# Mutating a nanobody against a bacterial winged helix-turn-helix protein

The starting design was a nanobody (VHH) modelled against a bacterial winged helix-turn-helix domain-containing protein.

Target sequence: MYLDYNNRIAFHKNRKINLTVKEFDILFFLASYPGQVFTHRQIYETVWGKEYFCDEGNVTAHIGHIRKKIELDPRNPVFIQTVRGIGYKFAKK

Starting nanobody: QVQLQESGGGLVQPGGSLRLSCAASGRTISDYDVSWFRQAPGKEREFVAVARRGGRRSFYADSVQGRFTVSRDDAKNTVYLQMNSLKPEDTAVYYCAIPKREIEAGNNAYWGQGTQVTVSA

Predicted complex (target, then binder):
């Protein structure tokens, strides 16, 4: 997986991944710190740039959309992993 | 290339305060979010706070909210972590980090060497 922040480009297995603005920002944020768990609030506030308030579904929906684009099987993700009741992390290699 | 150096750690009693510094070299930090992480022995590294670029709102882990404050001085290429009302649970090595602009497998951020903070009676 390759991400270029300045050009907002994502590649996986030499194929360009077409991500929305928010999808790219979430993926890049998580992938910057592999293995680090971030809560829904931390992801939301970093990516949306505003105070988190009752918007858990928004982050979850975006993660689902990203998984459909980058995971071989979105039901068994290997890149973006759910940490039960807490949030998400990008997998370590 | 970015090099990061933390300083300001030490031994402090519960309820005390410390101010950590993260000095960057090799590149200006004005276009980067600078994050603080900490790692206690035998535990996984955890996020502490982020000093966001461009005057954007800073964010904190729940465990430090209201006690810790980040600030940045882009002219000095330095980020600070003011730690107040310190507790034994805050004992850890504190690291600052900056994301790389290109992410590939492996090392996706620049990390400092860390500074030890010990809070004990």
């Amino acid at each position: 997986m390759y991400l270029d922040y300045n050009n907002r480009i994502a590649f996986h297995k030499n194929r360009k991944i077409n991500l929305t603005v928010k999808e790219f920002d979430i993926l890049f944020f998580l992938a910057s710190y592999p293995g680090q768990v971030f809560t829904h609030r931390q992801i939301y506030e970093t990516v949306w740039g505003k105070e988190y308030f009752c918007d858990e579904g928004n982050v979850t929906a975006h993660i689902g959309h990203i998984r459909k684009k980058i995971e071989l099987d979105p039901r068994n993700p290997v890149f973006i992993q759910t940490v039960r009741g807490i949030g998400y992390k990008f997998a370590k290699k | 290339q970015v090099q990061l150096q933390e300083s300001g750690g030490g031994l402090v009693q519960p309820g005390g305060s410390l101010r950590l510094s993260c000095a960057a070299s090799g590149r200006t930090i004005s276009d980067y979010d600078v994050s603080w992480f900490r790692q206690a022995p035998g535990k996984e590294r955890e996020f502490v706070a982020v000093a966001r670029r461009g005057g954007r709102r800073s964010f904190y882990a729940d465990s430090v909210q209201g006690r810790f404050t980040v600030s940045r001085d882009d002219a000095k290429n330095t980020v600070y972590l003011q730690m107040n009302s310190l507790k034994p649970e805050d004992t850890a090595v504190y690291y600052c980090a900056i994301p790389k602009r290109e992410i590939e497998a492996g090392n996706n951020a620049y990390w400092g060497q860390g500074t030890q903070v010990t809070v004990s009676a």

All structures and changes in binding described here were computed, and none was checked by experiment. Residues are numbered sequentially along each chain, without an antibody numbering scheme.

The nanobody's CDR3 ran along the target's N-terminal segment, with R101 and I103 making backbone hydrogen bonds to target Y5 and L3. Binder F37, A97, P99, A109 and W111 gathered around target Y33. Framework F47 rested on target F38 and Q42, while binder R57 and D62 formed salt bridges with E45 and R41 on a target helix.

Each variant was made from, and compared with, the best design so far, called the parent.

## R52->Y, R57->H and P99->W

The R52->Y, R57->H and P99->W changes seemed to hurt predicted binding badly. In the parent, CDR2 residues R52 and R57 held target E45, and P99 in CDR3 lay against target S32 and Y33. The variant could not be placed reliably, so there were no new contacts to explain the drop.

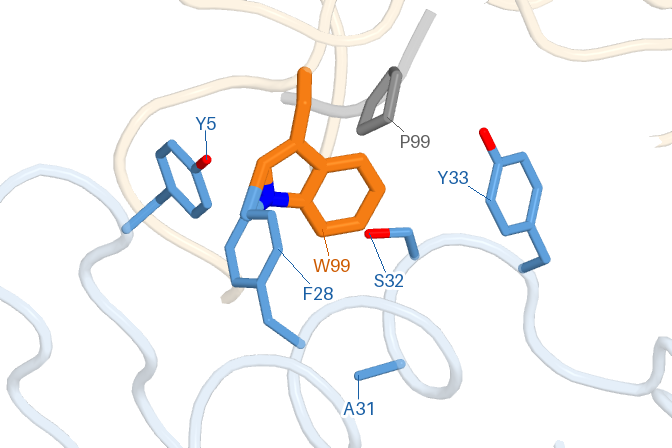
P99->W near target F28, S32 and Y33, with the old side chain gray, the new one orange and target residues blue. These views use one predicted model apiece and draw its polar contacts as dashes; the discussion ignores those that don't recur across predictions.

## E102->R and E104->Y

E102->R with E104->Y was predicted to enhance affinity over the parent. In CDR3, E102 had hydrogen-bonded to target Y2 but sat near the negatively charged target D4. Arginine gave up that bond and formed a salt bridge with D4. Y104 settled against target Y2, which the glutamate had only grazed. Turning repulsion into attraction probably helped, as may the aromatic packing. Both mutations were carried forward.

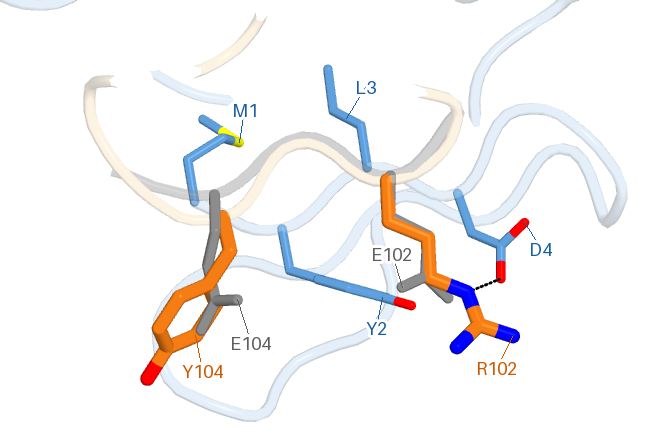
E102->R and E104->Y beside target M1, Y2, L3 and D4.

## G106->A and N108->G

Here G106->A and N108->G kept computed binding about steady. In CDR3, glycine lost N108's hydrogen bond to the target A31 backbone and its packing against target S32 and P34. Meanwhile A106 reached target P34 and K93, and binder A109 gained a backbone bond to target S32. Gains and losses may have cancelled, and the parent stayed.

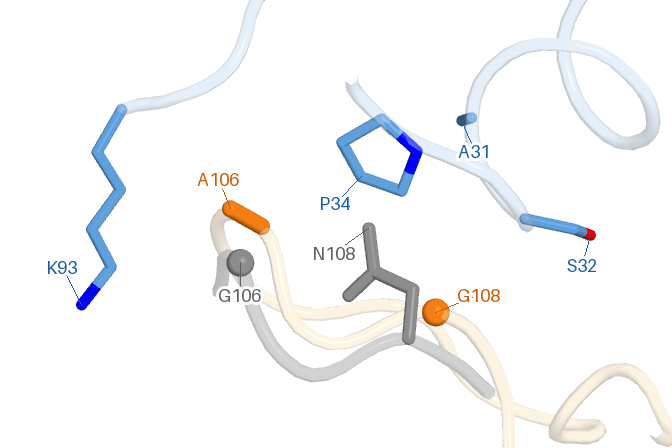
N108->G and G106->A near target A31, S32, P34 and K93.

## P99->I and R102->E

The P99->I and R102->E pair appeared to do serious harm in the model. I99 touched target S32 and Y33 as proline had, but E102 again put a negative charge beside target D4 in place of the salt bridge. That reversal likely contributed, though the bulkier isoleucine may also have fitted poorly.

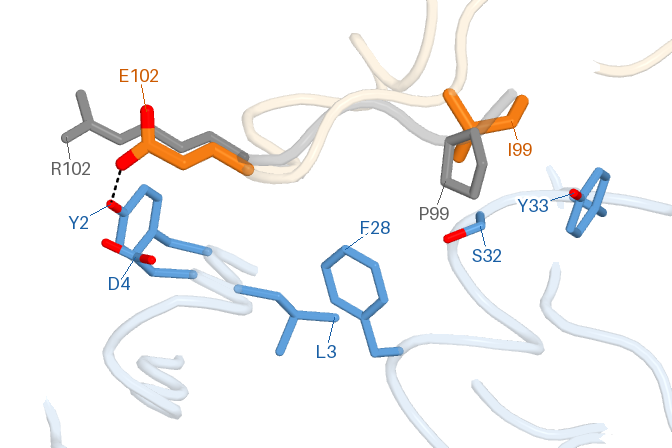
R102->E and P99->I with target Y2, D4, S32 and Y33.

## F59->L, I98->P and A109->L

Compared with the parent, F59->L, I98->P and A109->L were predicted to reduce affinity sharply. The F59 ring in CDR2 had covered target E45, G49 and K50, whereas leucine met target Q42. In CDR3, P98 had no stable partner and L109 lost alanine's contact with target Y33. Proline may also have distorted the loop's base, but the effects could not be separated.

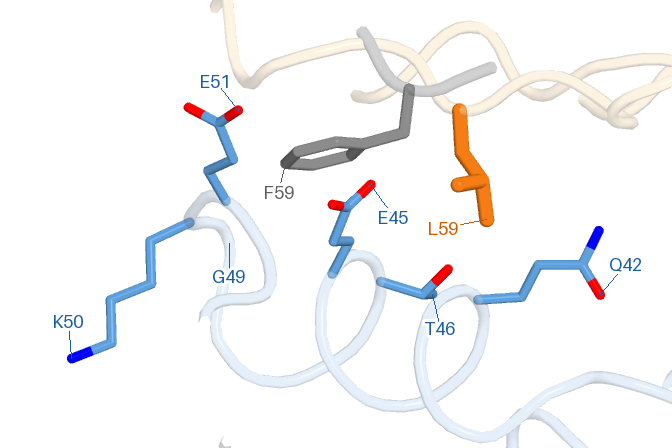
F59->L near target Q42, E45, G49 and K50.

## R53->E and Y104->N

Here R53->E and Y104->N left predicted binding roughly unchanged, and neither was kept. CDR2 lost R53's hydrogen bond to target Y5, and CDR3 lost Y104's packing against target Y2. Both contacts therefore looked dispensable, hinting that R102 had mattered more in the earlier gain.

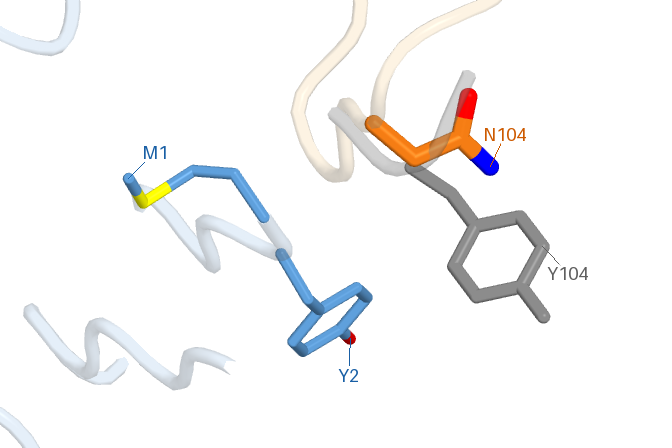
Y104->N beside target M1 and Y2.

## R53->Q and I103->A

The R53->Q and I103->A changes seemed to weaken modelled binding greatly. Q53 lost the bond to target Y5, a loss tolerated before. A103 kept its backbone bond to target L3 but lost isoleucine's packing against target L3, F28, A31 and S32. Leaving that largely hydrophobic patch unfilled was the likelier cause.

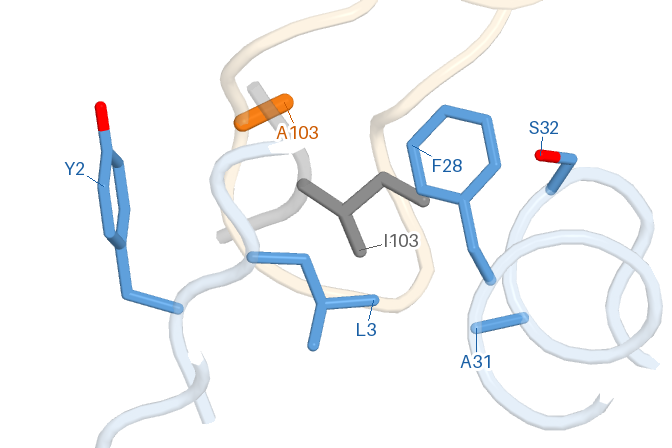
I103->A among target L3, F28, A31 and S32.

## R57->K and I103->L

R57->K with I103->L was predicted to bind more tightly than the parent. Binder R57 had by now paired with target E51, and lysine preserved that salt bridge. Leucine kept the backbone bond and the packing against target L3, F28 and A31, though not S32. The contacts did not explain the gain from these conservative swaps. Both joined the parent.

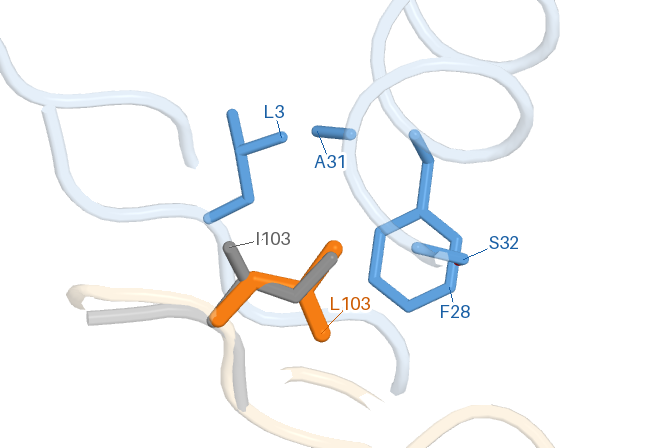
I103->L among target L3, F28, A31 and S32.

## K57->H and K100->Y

Here K57->H and K100->Y lowered computed binding. Histidine, shorter and mostly neutral, lost lysine's salt bridge with target E51 and found no lasting replacement. CDR3 position 100 only brushed target F28 before and after, so the missing charge pair was the more apparent explanation.

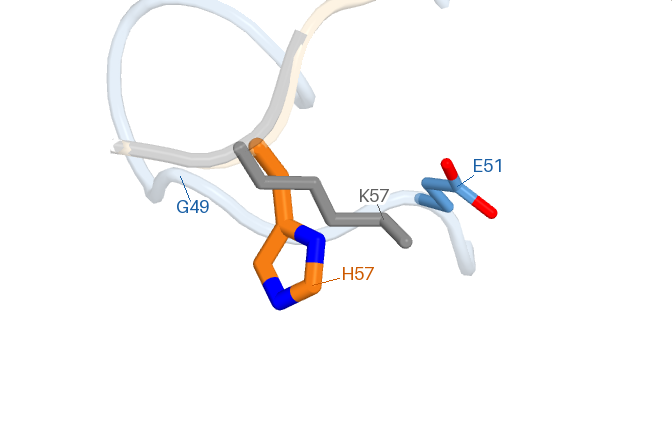
K57->H near target G49 and E51.

## F59->R and K100->Y

The F59->R and K100->Y changes seemed to hurt in the prediction. R59 still lay against target E45 and K50, and exchanged packing on target G49 for a hydrogen bond to its backbone. A ring may suit that surface better. However, Y100, still at the fringe of target F28, was shared with the previous variant and could have contributed to both losses.

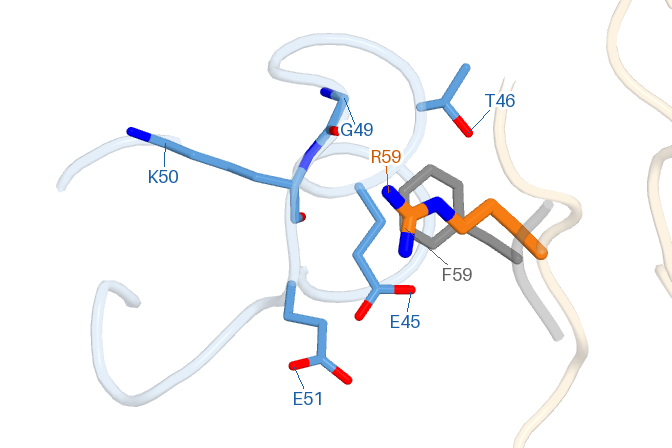
F59->R near target E45, G49 and K50.

## K57->Y and R102->K

Relative to the parent, K57->Y and R102->K were predicted to reduce affinity. Y57 touched target E51 and K102 touched target Y2 and D4, but neither formed a salt bridge. Since lysine retained the positive charge at 102, pairing with D4 may depend on arginine's reach and broad guanidinium group.

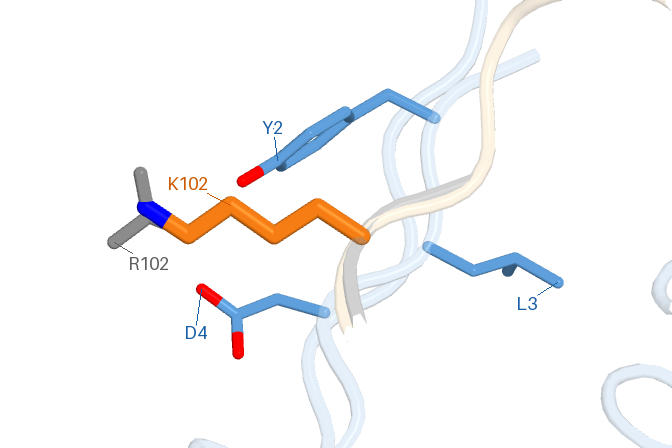
R102->K beside target Y2, L3 and D4.

## L103->M and N108->I

Here L103->M and N108->I lowered predicted binding steeply. Methionine retained leucine's contacts and added target S32. I108, with no polar side chain, lost the hydrogen bond to target A31 and most of asparagine's packing, while binder P99 slipped off target S32 and Y33. This pointed toward position 108 without clearing methionine.

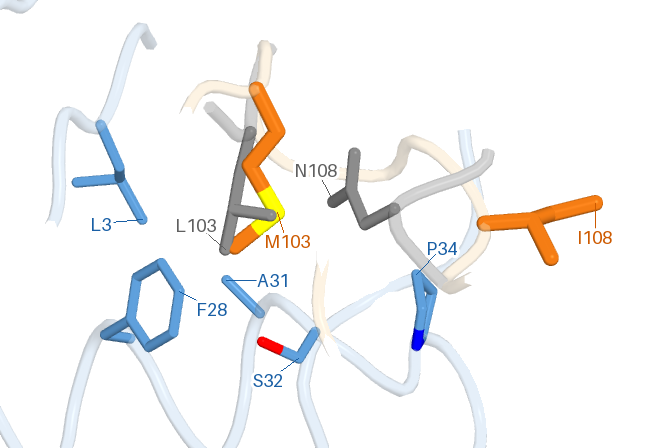
L103->M and N108->I with target L3, F28, A31, S32 and P34.

## P99->I and N108->T

The P99->I and N108->T changes appeared very damaging in the model. I99 still met target S32 and Y33, but T108 kept only the contact with target P34. The nanobody shifted, and framework F37 left target Q36 and F38. F37 had lost the same contacts in the earlier I99 variant, suggesting that a branched residue at 99 disturbed the neighbouring framework's fit.

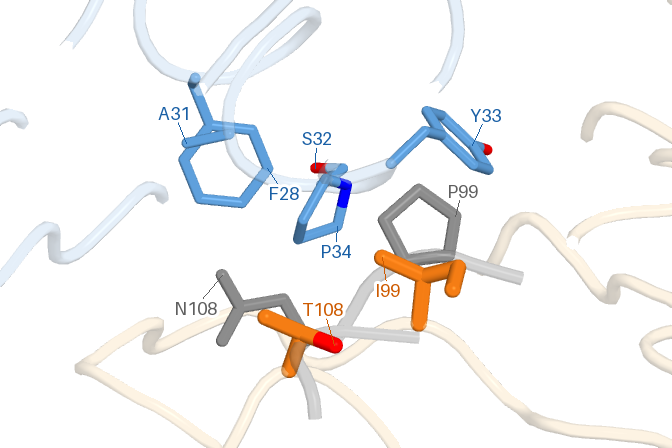
N108->T and P99->I with target A31, S32, Y33 and P34.

## F59->L and I98->V

F59->L with I98->V was predicted to bind more weakly than the parent. L59 touched target E45 and T46 but no longer reached target G49 and K50. Binder position 98 remained marginal to target Y33, so losing the ring's wider coverage was the more plausible cause.

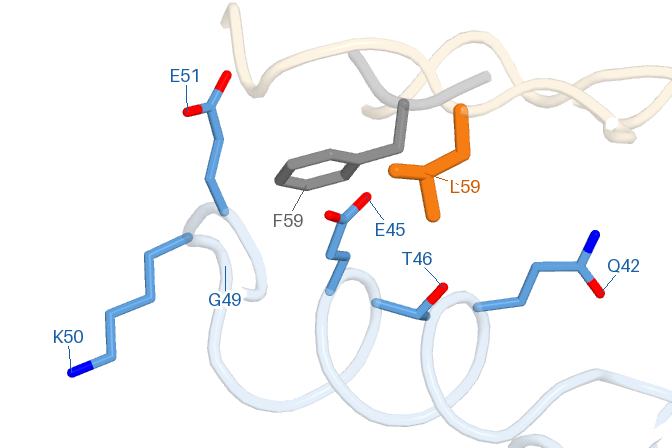
F59->L near target E45, T46, G49 and K50.

## R52->F and R53->P

Here R52->F and R53->P held computed binding about level, and the parent was retained. R52 had only skimmed target E45 and G49, whereas phenylalanine rested on target T46. P53 gave up the hydrogen bond to target Y5, which again looked expendable.

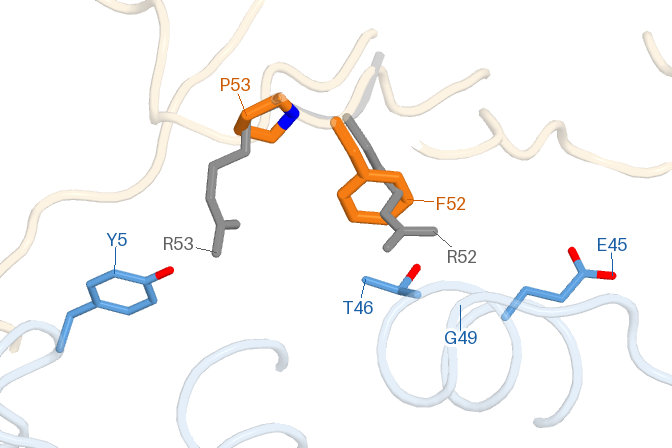
R52->F and R53->P with target Y5, E45, T46 and G49.

## F59->Y and L103->D

The F59->Y and L103->D changes seemed to hurt predicted binding severely. No trustworthy complex emerged, so the new contacts were unknown. Tyrosine added only a hydroxyl to the ring that had covered target E45, G49 and K50. Aspartate brought a charge where leucine had met nonpolar target L3, F28 and A31, which was probably the greater cost.

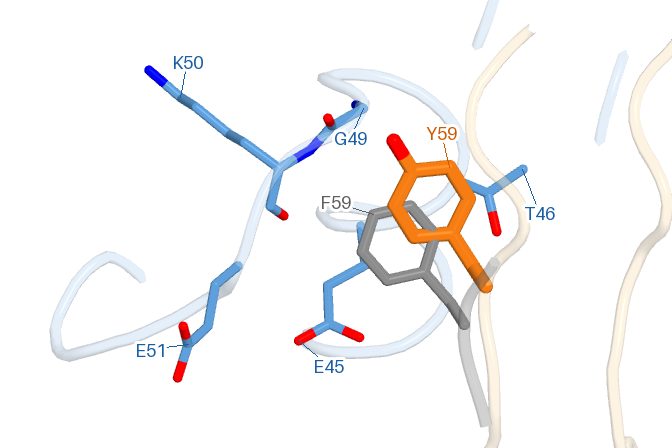
F59->Y near target E45, G49 and K50.

## K100->L and R102->E

Against the parent, K100->L and R102->E were predicted to reduce affinity. L100, like lysine, hardly reached target F28. E102 regained its hydrogen bond to target Y2 but again faced the like charge of target D4, consistent with a preference for arginine here.

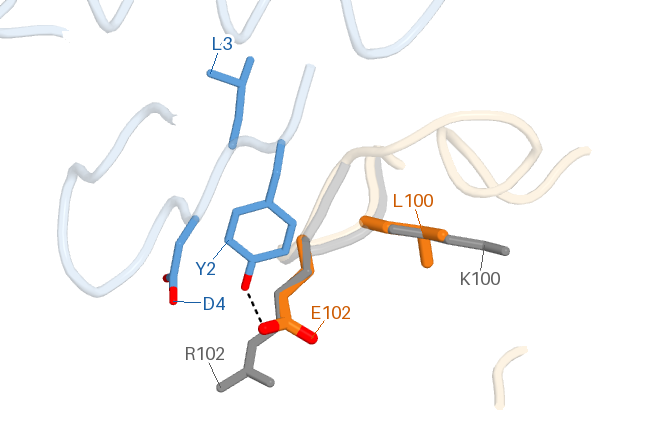
R102->E and K100->L with target Y2, L3 and D4.

## S35->M, P99->A and N107->E

Here S35->M, P99->A and N107->E raised predicted binding, and all were kept. In CDR1, serine had scarcely reached target Y33, while the long, flexible methionine nestled against target F29, Y33 and F38. Alanine, which has the backbone NH that proline lacks, traded packing for a backbone hydrogen bond to target Y33. E107 made only glancing contacts. Binder A105 gained a backbone bond to target M1, although binder N108 lost its hydrogen bond and packing. A better fit around the aromatic cluster plausibly explained the gain, but no mutation was tested alone.

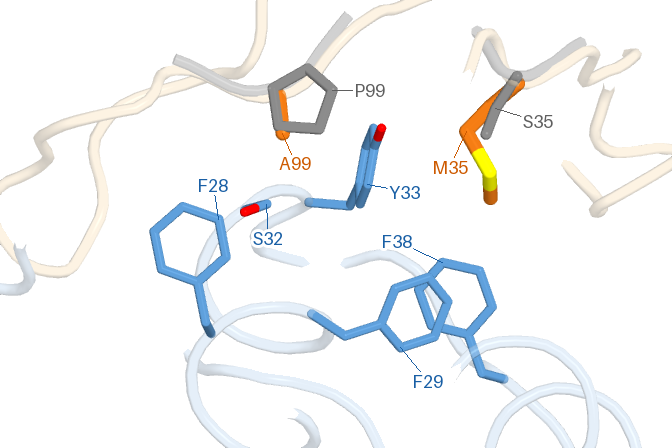
P99->A and S35->M with target F29, S32, Y33 and F38.

## The resulting design and what the target wants

This last variant was the best overall and was predicted to bind far better than the start. It carried S35->M, R57->K, P99->A, E102->R, I103->L, E104->Y and N107->E.

Final nanobody: QVQLQESGGGLVQPGGSLRLSCAASGRTISDYDVMWFRQAPGKEREFVAVARRGGRKSFYADSVQGRFTVSRDDAKNTVYLQMNSLKPEDTAVYYCAIAKRRLYAGENAYWGQGTQVTVSA

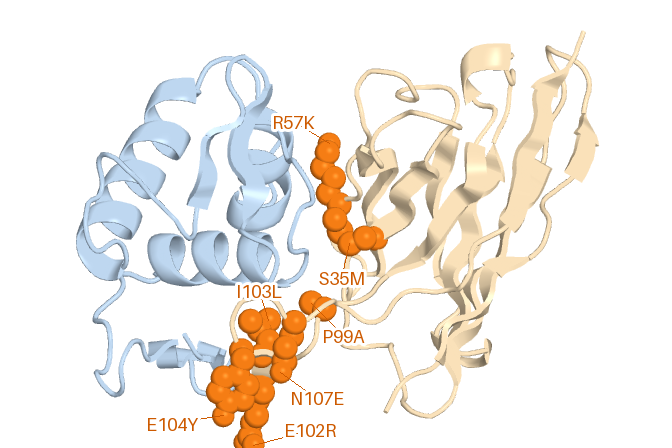
The whole final complex, with the target pale blue, the binder pale orange and side chains that differ from the start as orange spheres.

Because mutations always came in groups, the preferences at single positions are inferences. The predictions favored a CDR3 paired by its backbone with the target's N-terminal segment, with arginine at 102 facing target D4 and leucine or isoleucine at 103 covering target L3, F28 and A31. Around target Y33, they favored methionine at 35 and a compact residue at 99, alongside framework F37 and W111. In CDR2, they favored lysine at 57 for target E51 and phenylalanine at 59 across target E45, G49 and K50. Binder positions 53 and 104 appeared more forgiving.

The predictions argued against an acid at 102, alanine or aspartate at 103, bulky residues at 99, beta-branched residues at 108, and giving up either the positive charge at 57 or the ring at 59.